Mutating a minibinder against a lectin-like protein

The surface this binder covers is an exposed helix, flanked by a strand and several loops, on the lactose-binding lectin l-2-like protein of Saccoglossus kowalevskii. The binder has 64 residues and meets it with two helices and adjoining loops. All structures here are computed, and every outcome is judged from their interfaces, with nothing measured.

The target sequence is: MKMNVLPIIAFALSINLVLGQELCPSGFRYWSYTGYCYLYVRDLYNFRDADTNCGNLAAGGYLVSTHSLAEEGFVQGLVETGDDYWIGANDVNSNSDFVWTDRSPMDWTNWDCDEPNNSGDEDCVESNFGLDKRWNDAHCDNRKQSVCKAPNNLMVTHKVKTEIAEIKKNDDN

The starting binder is: MAKKMTKEEAIEFFVNFYKSQKSRGNFKGTAEEFYEEMLPAFSENERYGEQFTLEEFEERVKKQ

The predicted pose of the binder on its target:
């Protein structure tokens, strides 16, 4: 890995980008609004392998979850092709009860008109579906590009400190 | 890394996103309310190039 990335950095925005890159694993883009790190993955994977790939690329990495209009728009804008892509929503373990692979709450959705339609083994969710660029359930074995989401490096460090503090609290009791 | 959108490409993307979200009832606000909600998505993001103004956004919404 070459360390000569300085020529590609504009001054003011470069400071934000450099800080974001340092807050995130290699290749991931930091977004201060959520505090999370995001990566568009062009390589085509089935759903399970896409989610596994996100975890291999970053500690706590999963296929992206989106929890607001702003987050959905931000994520869709990362996809260079403008084509559909895997997101972490699925009902693989519970027919019609959609969850995120990262286990965050399903508190915002972007389903297309007649979706989810629960057709057969269409238990996995793609975004950028159709002209309206919405969510659609699809066959989990389809191979698609994807977007990964991961906690930033400060979140990882804070979680470890919090767990240590709770262990110490329990030991004092 | 993802290529930066031009300002025109970014405006076009977010106008299309707004219309998609309105047409299905996912978003019930005005174009101004949408623009304000989306500011964080593009104001800190080199992917989207130069930030466009609310006036530019609203004018494009009317044309499309």
């Amino acid at each position: 890995m070459k360390m000569n990335v300085l020529p590609i950095i504009a001054f003011a925005l470069s400071i934000n980008l450099v800080l974001g890159q340092e807050l995130c694993p290699s290749g991931f883009r930091y977004w201060s609004y959520t505090g999370y790190c995001y990566l568009y993955v062009r390589d085509l994977y089935n759903f399970r392998d896409a989610d596994t790939n996100c975890g291999n690329l970053a500690a706590g990495g999963y296929l992206v979850s989106t929890h607001s209009l702003a987050e959905e728009g931000f994520v869709q804008g990362l996809v260079e092709t403008g084509d559909d892509y895997w997101i972490g929503a699925n009902d693989v373990n519970s027919n019609s009860d959609f969850v995120w692979t990262d286990r965050s709450p399903m508190d915002w959705t972007n389903w297309d008109c007649d979706e989810p339609n629960n057709s057969g083994d269409e238990d996995c969710v793609e975004s950028n579906f159709g002209l309206d660029k919405r969510w659609n359930d699809a066959h989990c074995d389809n191979r698609k590009q994807s977007v990964c989401k991961a906690p930033n490096n400060l979140m990882v460090t804070h979680k470890v400190k919090t767990e240590i503090a709770e262990i110490k609290k329990n030991d004092d009791n | 890394m993802a290529k930066k959108m031009t300002k025109e490409e970014a405006i076009e993307f977010f106008v299309n996103f707004y219309k998609s979200q309105k047409s299905r009832g996912n978003f019930k606000g005005t174009a101004e309310e949408f623009y304000e909600e989306m500011l964080p998505a593009f104001s800190e993001n080199e992917r989207y190039g130069e930030q466009f103004t609310l006036e530019e956004f609203e004018e494009r919404v009317k044309k499309q």

The target's helix presents Leu69, Gly73, Phe74, Gln76 and Gly77. Its Arg29, Trp31, Ser32 and Tyr33 lie to one side, and its Asn110, Asp132 and Arg134 to the other. Mutations are always in the binder. Each mutant is made from, and compared with, the best design so far, called the reference.

What is the expected effect of Phe13Tyr+Arg24His on binding? It is expected to enhance binding, and this mutant becomes the reference. In the first helix, Tyr13 trades phenylalanine's packing against the target's Gln76 and Gly77 for a hydrogen bond to Gln76. His24 stays against the target's Cys113 and Arg134, giving up a salt bridge to Asp112 but removing a positive charge beside Arg134. Relief of that repulsion may help, though neither mutation is tested alone.

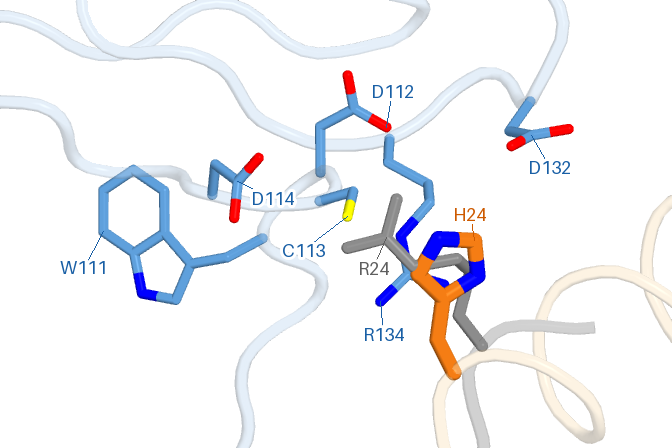
Arg24His near the target's Asp112, Cys113 and Arg134, with the old side chain gray, the new one orange and target residues blue. Throughout, dashed lines are the polar contacts of just the one model drawn; only those that persist from model to model count as bonds in the text.

How is binding affected by Glu37Leu+Asn45His? Very negatively, according to the prediction. In the reference, Glu37 of the second helix touches the target's Leu69, while Asn45, in the following loop, rests on the target's Phe74 and Gly77 and hydrogen bonds to the Phe74 backbone. The mutant cannot be placed reliably, so there are no new contacts to explain the loss.

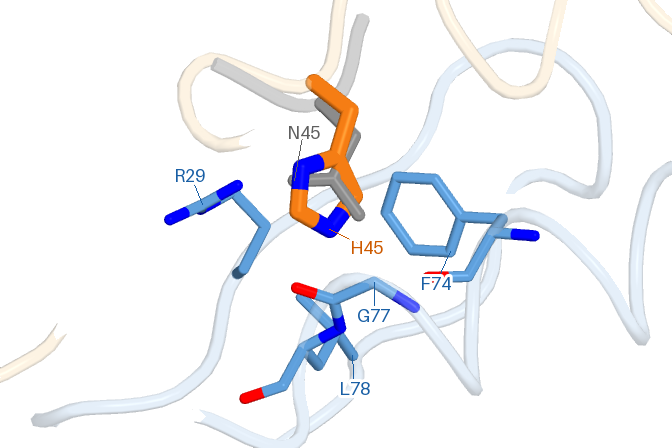
Asn45His laid onto the reference pose, near the target's Phe74, Gly77 and Leu78.

Is Phe34His+Ala41Asn+Glu44Leu a favourable change for binding the target? No, it is predicted to be strongly unfavourable, with no dependable binding mode. Phe34 and Ala41, both in the second helix, normally cover the target's Leu69, Ala70 and Phe74, and polar replacements may suit that greasy patch poorly. In the loop, leucine also cannot make Glu44's side-chain hydrogen bonds to the target's Ser32.

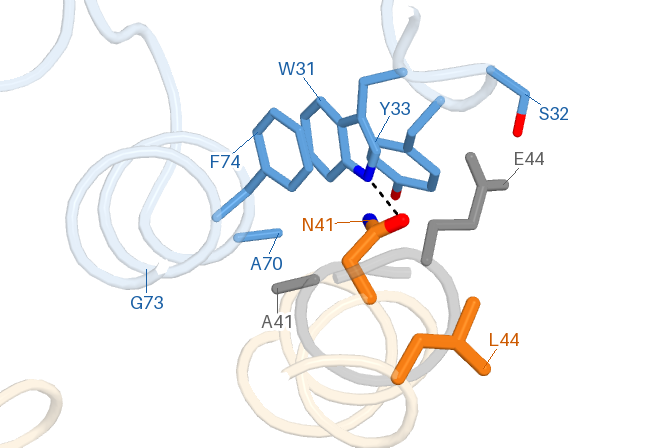
Ala41Asn and Glu44Leu near the target's Trp31, Ser32, Ala70 and Phe74.

What should Tyr13His+Asn45Tyr do to binding? It is expected to diminish it. His13 exchanges the hydrogen bond to the target's Gln76 for bonds to the Gly73 and Gly77 backbone. Tyr45 keeps its hold on the target's Phe74 but leaves Gly77, and nearby binder residues Arg47 and Tyr48 lose contacts too. The bulkier ring may unsettle this loop, although position 13 could share the blame.

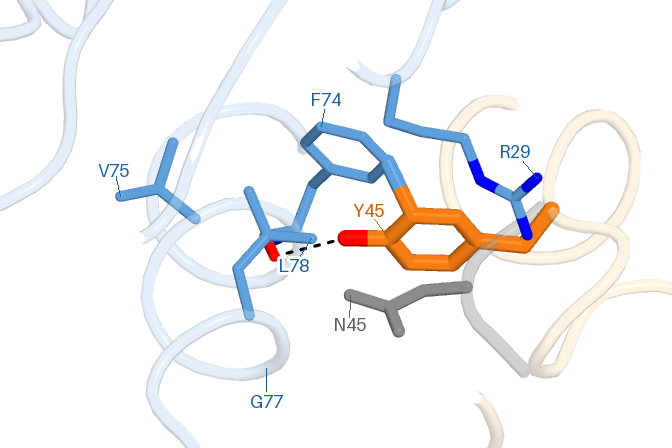
Asn45Tyr near the target's Phe74, Gly77 and Leu78.

How is binding affected by Asn45His alone? Negatively, the model suggests. His45 retains asparagine's hydrogen bond and packing at the target's Phe74 and Gly77, and also reaches Leu78. The contacts do not explain the decline, and an added contact is evidently no guarantee of improvement.

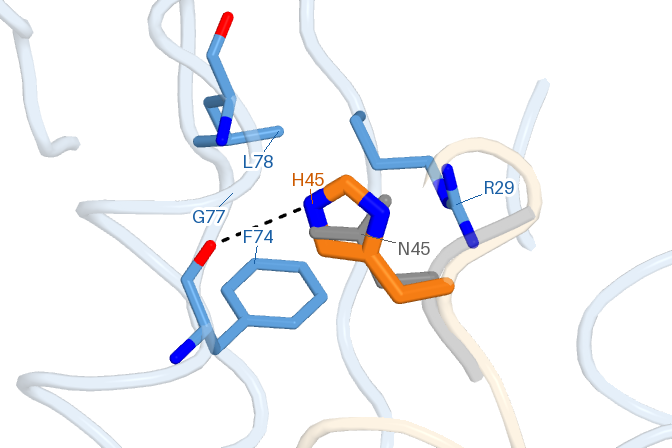
Asn45His near the target's Phe74, Gly77 and Leu78, with the old binder laid onto the new pose.

Is Glu37Leu alone a favourable change? It is predicted to be neutral, and the reference stays. Leucine touches the target's Leu69 as glutamate does, while the binder's Phe34 loses its contact there, so one hydrophobic contact may simply displace another. Neither single mutation reproduces the large predicted loss of Glu37Leu+Asn45His.

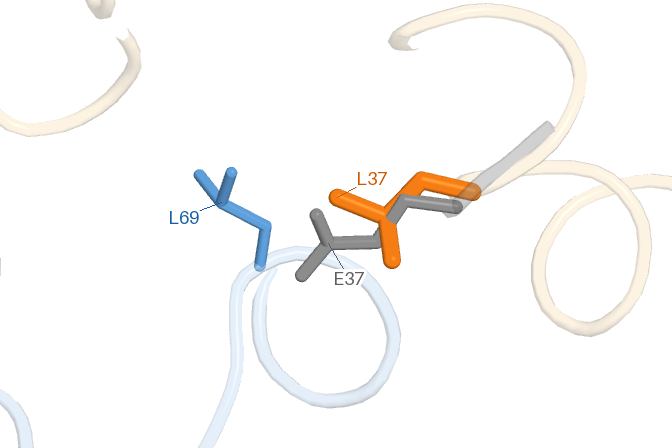
Glu37Leu beside the target's Leu69.

What is the expected effect of Pro40Asp+Phe42Leu+Glu44Asp? It is expected to diminish binding sharply, and the mutant's position is uncertain. Pro40, in the second helix, lies against the target's Tyr33 and makes a backbone hydrogen bond to Trp31, while Phe42 has no consistent target contact. Aspartate at 40 may put charge too near aromatic rings, and aspartate at 44 may be too short for the target's Ser32.

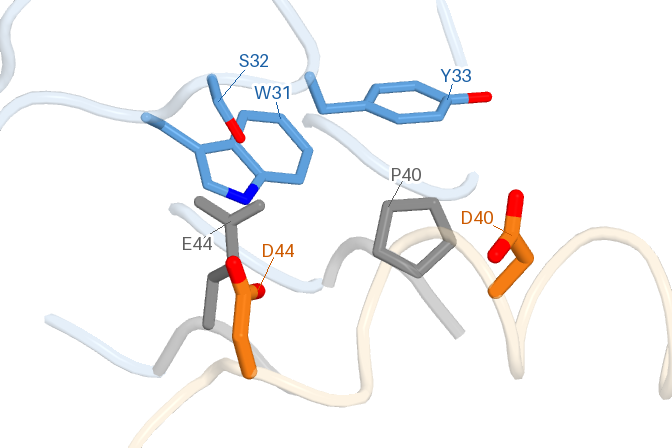
Glu44Asp and Pro40Asp near the target's Trp31, Ser32 and Tyr33.

How does binding respond to Phe27Thr+Glu44Ala+Asn45Lys? Hardly at all in the prediction, so the reference is unchanged. Thr27, between the helices, only grazes the target's Leu69, which phenylalanine covers. Ala44 leaves the target's Trp31 and Ser32 for Phe74 and Gly77, the spot Asn45 held, while Lys45 just brushes Arg29. The loop seems to rearrange and compensate, so Glu44's hydrogen bonds are not indispensable.

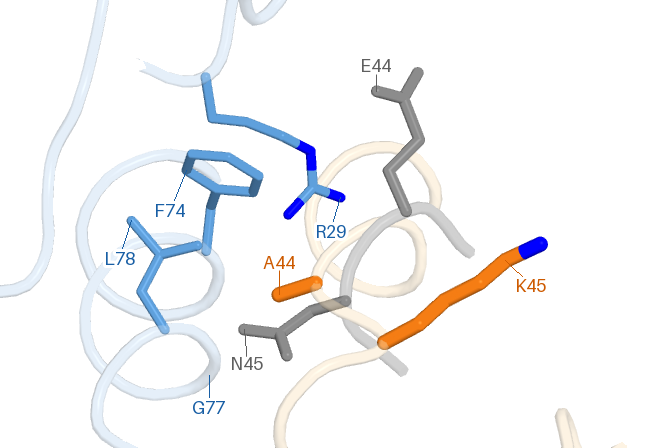
Glu44Ala and Asn45Lys near the target's Arg29, Phe74 and Gly77, with the old binder laid onto the new pose.

Is Glu44Trp+Asn45Leu favourable for binding? No, the prediction is markedly unfavourable and yields no trustworthy complex. Both mutations remove polar side chains from a loop that hydrogen bonds to the target's Ser32 and Phe74. Since the previous mutant tolerates losing both, the trouble may instead be fitting large hydrophobic groups here.

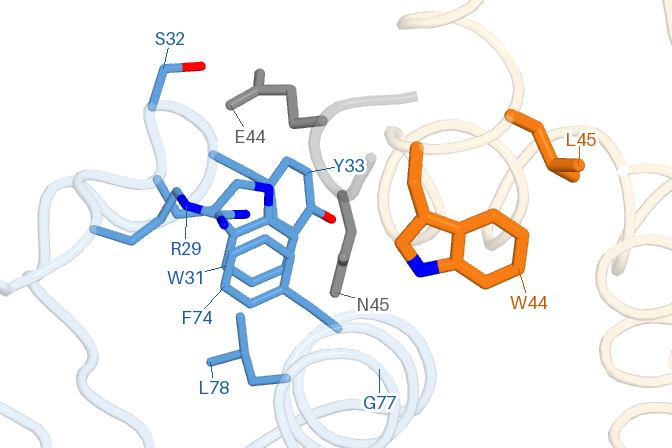
Glu44Trp and Asn45Leu laid onto the reference pose, near the target's Trp31, Ser32 and Phe74.

What effect is expected from Asn45His+Glu46Pro+Tyr48Phe? It is expected to enhance binding greatly, and all three mutations enter the new reference. His45 again contacts the target's Phe74, Gly77 and Leu78. Where Glu46 only skims the target's Arg29, Pro46 nestles against Arg29, Phe74 and Leu78. Phe48 loses tyrosine's hydrogen bonds to the target's Gly73 and Gly77 backbone and makes no lasting contact. The binder shifts, and its Tyr13 now bonds to that backbone instead of Gln76. Proline may stiffen the loop while covering hydrophobic surface, but the gain belongs to the combination, since His45 alone is predicted to hurt.

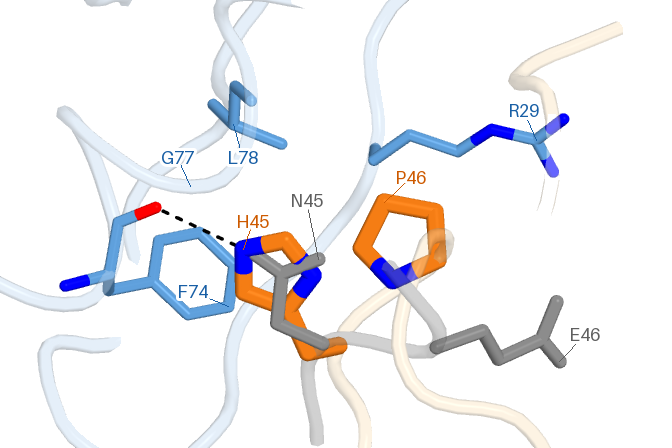
Asn45His and Glu46Pro near the target's Arg29, Phe74, Gly77 and Leu78.

How is binding affected by Tyr13Ile+Ser23Lys+Phe42Met? Very negatively, as modelled. Ile13 loses tyrosine's contacts with the target's Gly73, Gln76 and Gly77. Met42 loses the packing that Phe42 now makes against the target's Gly73 and Phe74. In the first helix, Lys23 swaps serine's hydrogen bond to the target's Arg134 for a salt bridge to Asp132, and the binder's Ser20 also lets go of Arg134. Glycines leave a flat patch on a helix, which rings probably cover better than these replacements.

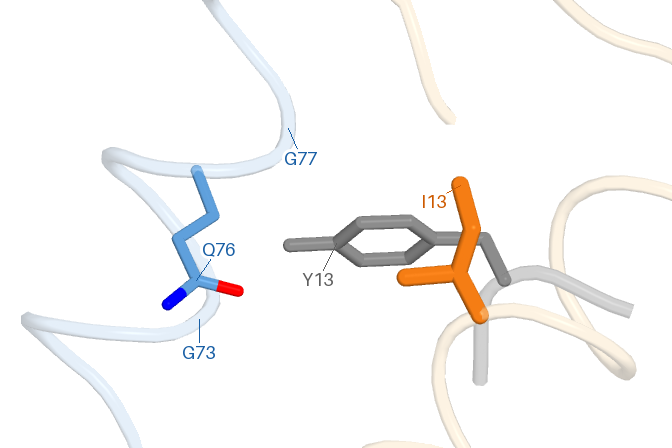
Tyr13Ile near the target's Gly73, Gln76 and Gly77.

Does Phe34Met+Arg47Met favour binding? No, it is predicted to be highly unfavourable, with no reliable placement. Phe34 normally leans on the target's Leu69, and Arg47, in the loop, hydrogen bonds to the target's Gly77 backbone and lies along Leu78 and Glu80. Methionine lacks both the ring and the positive, hydrogen-bonding tip, and either loss could matter.

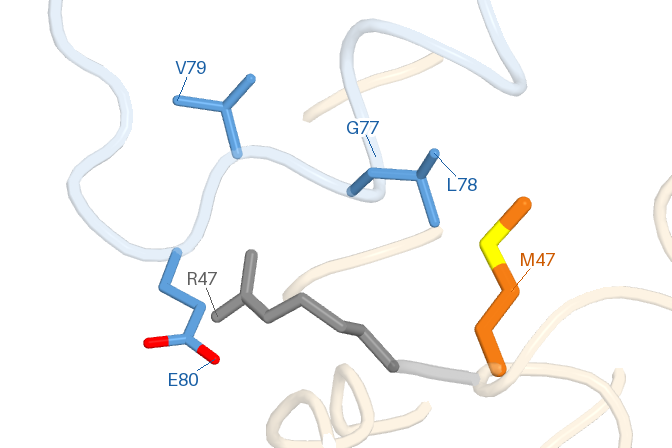
Arg47Met near the target's Gly77, Leu78 and Glu80.

What is the expected effect of Gln21Glu+Asn26Phe? Binding is expected to fall steeply, and the complex becomes uncertain. Gln21 in the first helix and Asn26 just beyond it both hydrogen bond to the target's Asn110. Gln21 also touches the target's Leu69, and Asn26 meets Trp108 and the Thr109 backbone. Replacing both amides plausibly dismantles this network and puts a charge beside Leu69.

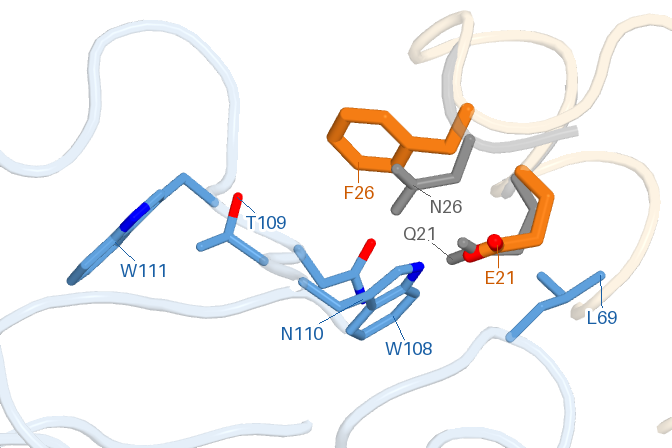
Asn26Phe and Gln21Glu laid onto the reference pose, near the target's Leu69, Trp108, Thr109 and Asn110.

How does binding fare with Ala41Thr+Glu44Gly+Arg47Glu? Very poorly in the prediction, which finds no convincing arrangement. Ala41 sits against the target's Trp31 and Tyr33, where branched threonine may crowd. Glycine removes Glu44's side-chain contacts with the target's Ser32 and may loosen the loop, while Glu47 would bring negative charge toward the target's Glu80. These possible causes cannot be separated.

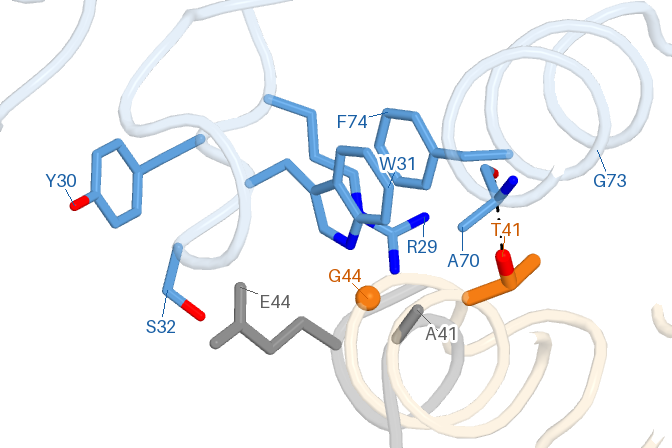
Ala41Thr and Glu44Gly near the target's Trp31, Ser32 and Phe74.

Is Tyr13Phe a favourable change? Yes, it is predicted to be favourable, and it becomes the reference. The ring still lies against the target's Gln76 and Gly77, but the hydrogen bonds to the Gly73 and Gly77 backbone disappear. In this pose, those bonds may not repay the cost of taking a hydroxyl out of water. This reversal hints that Arg24His drives the first mutant's gain, though the surroundings have since changed.

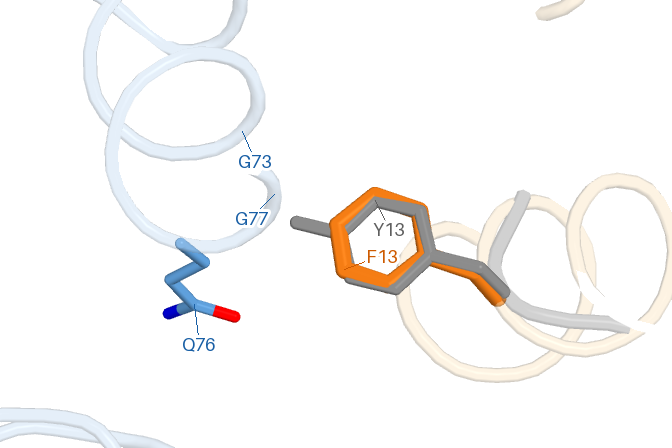
Tyr13Phe near the target's Gly73, Gln76 and Gly77.

What should Ser20Asp+Phe27Leu+Glu44Trp do to binding? It is expected to diminish it severely, leaving no credible docking. Ser20, in the first helix, hydrogen bonds to the target's Arg134 and the Asp132 backbone, so aspartate there could be repelled by Asp132. Leu27 removes a ring from the target's Leu69, and Trp44 again puts bulk beside its Trp31 and Ser32.

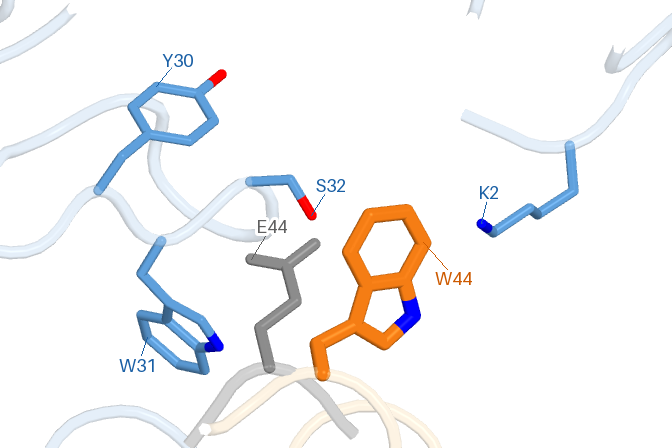
Glu44Trp laid onto the reference pose, near the target's Tyr30, Trp31 and Ser32.

How is binding affected by Ala2Ser? It isn't, really, according to the model, and the reference stands. Both residues make only glancing contact with the target's Glu80 from the binder's N-terminal tail, so the hydroxyl seems to add little.

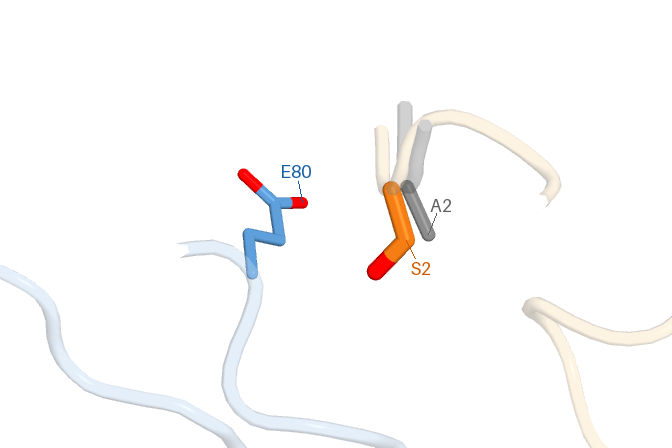
Ala2Ser beside the target's Glu80.

Is Phe13Val+Phe42Val+Pro46Val favourable for binding? No, it is predicted to be strongly unfavourable, without a well-defined complex. The two phenylalanines cover the target's Gly73, Phe74, Gln76 and Gly77, and Pro46 meets its Arg29 and Leu78. Valine is hydrophobic too, but probably lacks the reach of the rings and the rigidity of proline.

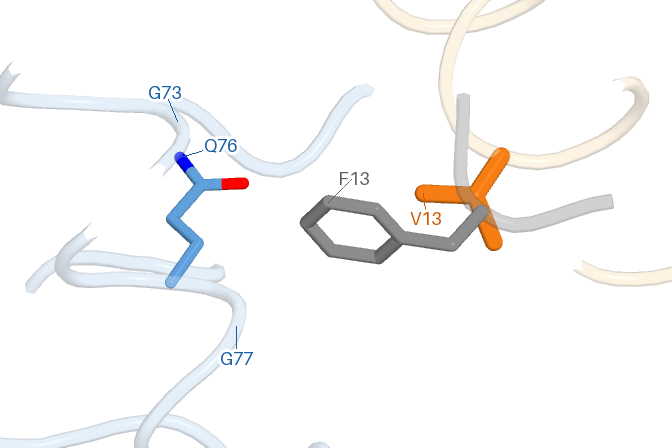
Phe13Val near the target's Gly73, Gln76 and Gly77.

The best design overall is the reference produced by Tyr13Phe. It differs from the start by Arg24His+Asn45His+Glu46Pro+Tyr48Phe, has a confidently modelled interface and is predicted to bind far better.

Its sequence is: MAKKMTKEEAIEFFVNFYKSQKSHGNFKGTAEEFYEEMLPAFSEHPRFGEQFTLEEFEERVKKQ

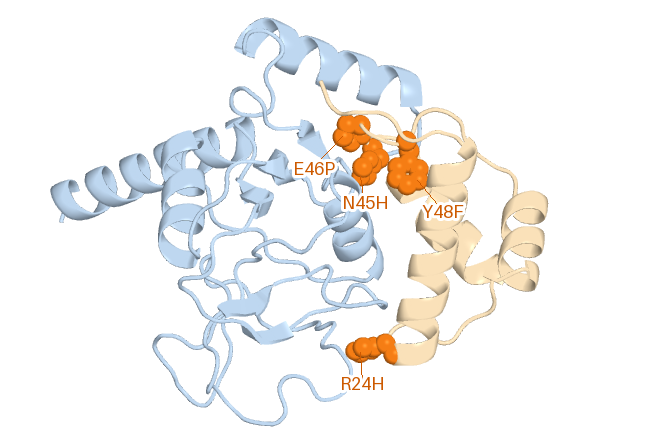
The whole final complex, with the target pale blue, the binder pale orange and side chains that differ from the start as orange spheres.

Against this target, the predictions favor hydrophobic cover for the helix. Binder phenylalanines at 13, 17 and 42 lie over the stretch from the target's Gly73 to Gly77, while Phe17, Phe27, Phe34 and Met38 surround its Leu69. Phenylalanine beats tyrosine at 13 in the final pose, although 17 and 38 are never varied. The binder's loop does best with His45, Pro46 and Phe48 together, alongside Arg47 near the target's Leu78 and Glu80, and with small Ala41 and polar Glu44 toward its Trp31 and Ser32. Facing the target's Asn110, Asp132 and Arg134, the favored design uses neutral polar residues at 20, 21, 23, 24 and 26.

The predictions discourage His45 on its own. They also argue against aliphatic replacements at 13 and 42, large hydrophobic residues at 44, acids at 20, 21 and 40, and losing Arg47, though these warnings all come from combined mutations. Ala2Ser and Glu37Leu offer no predicted gain.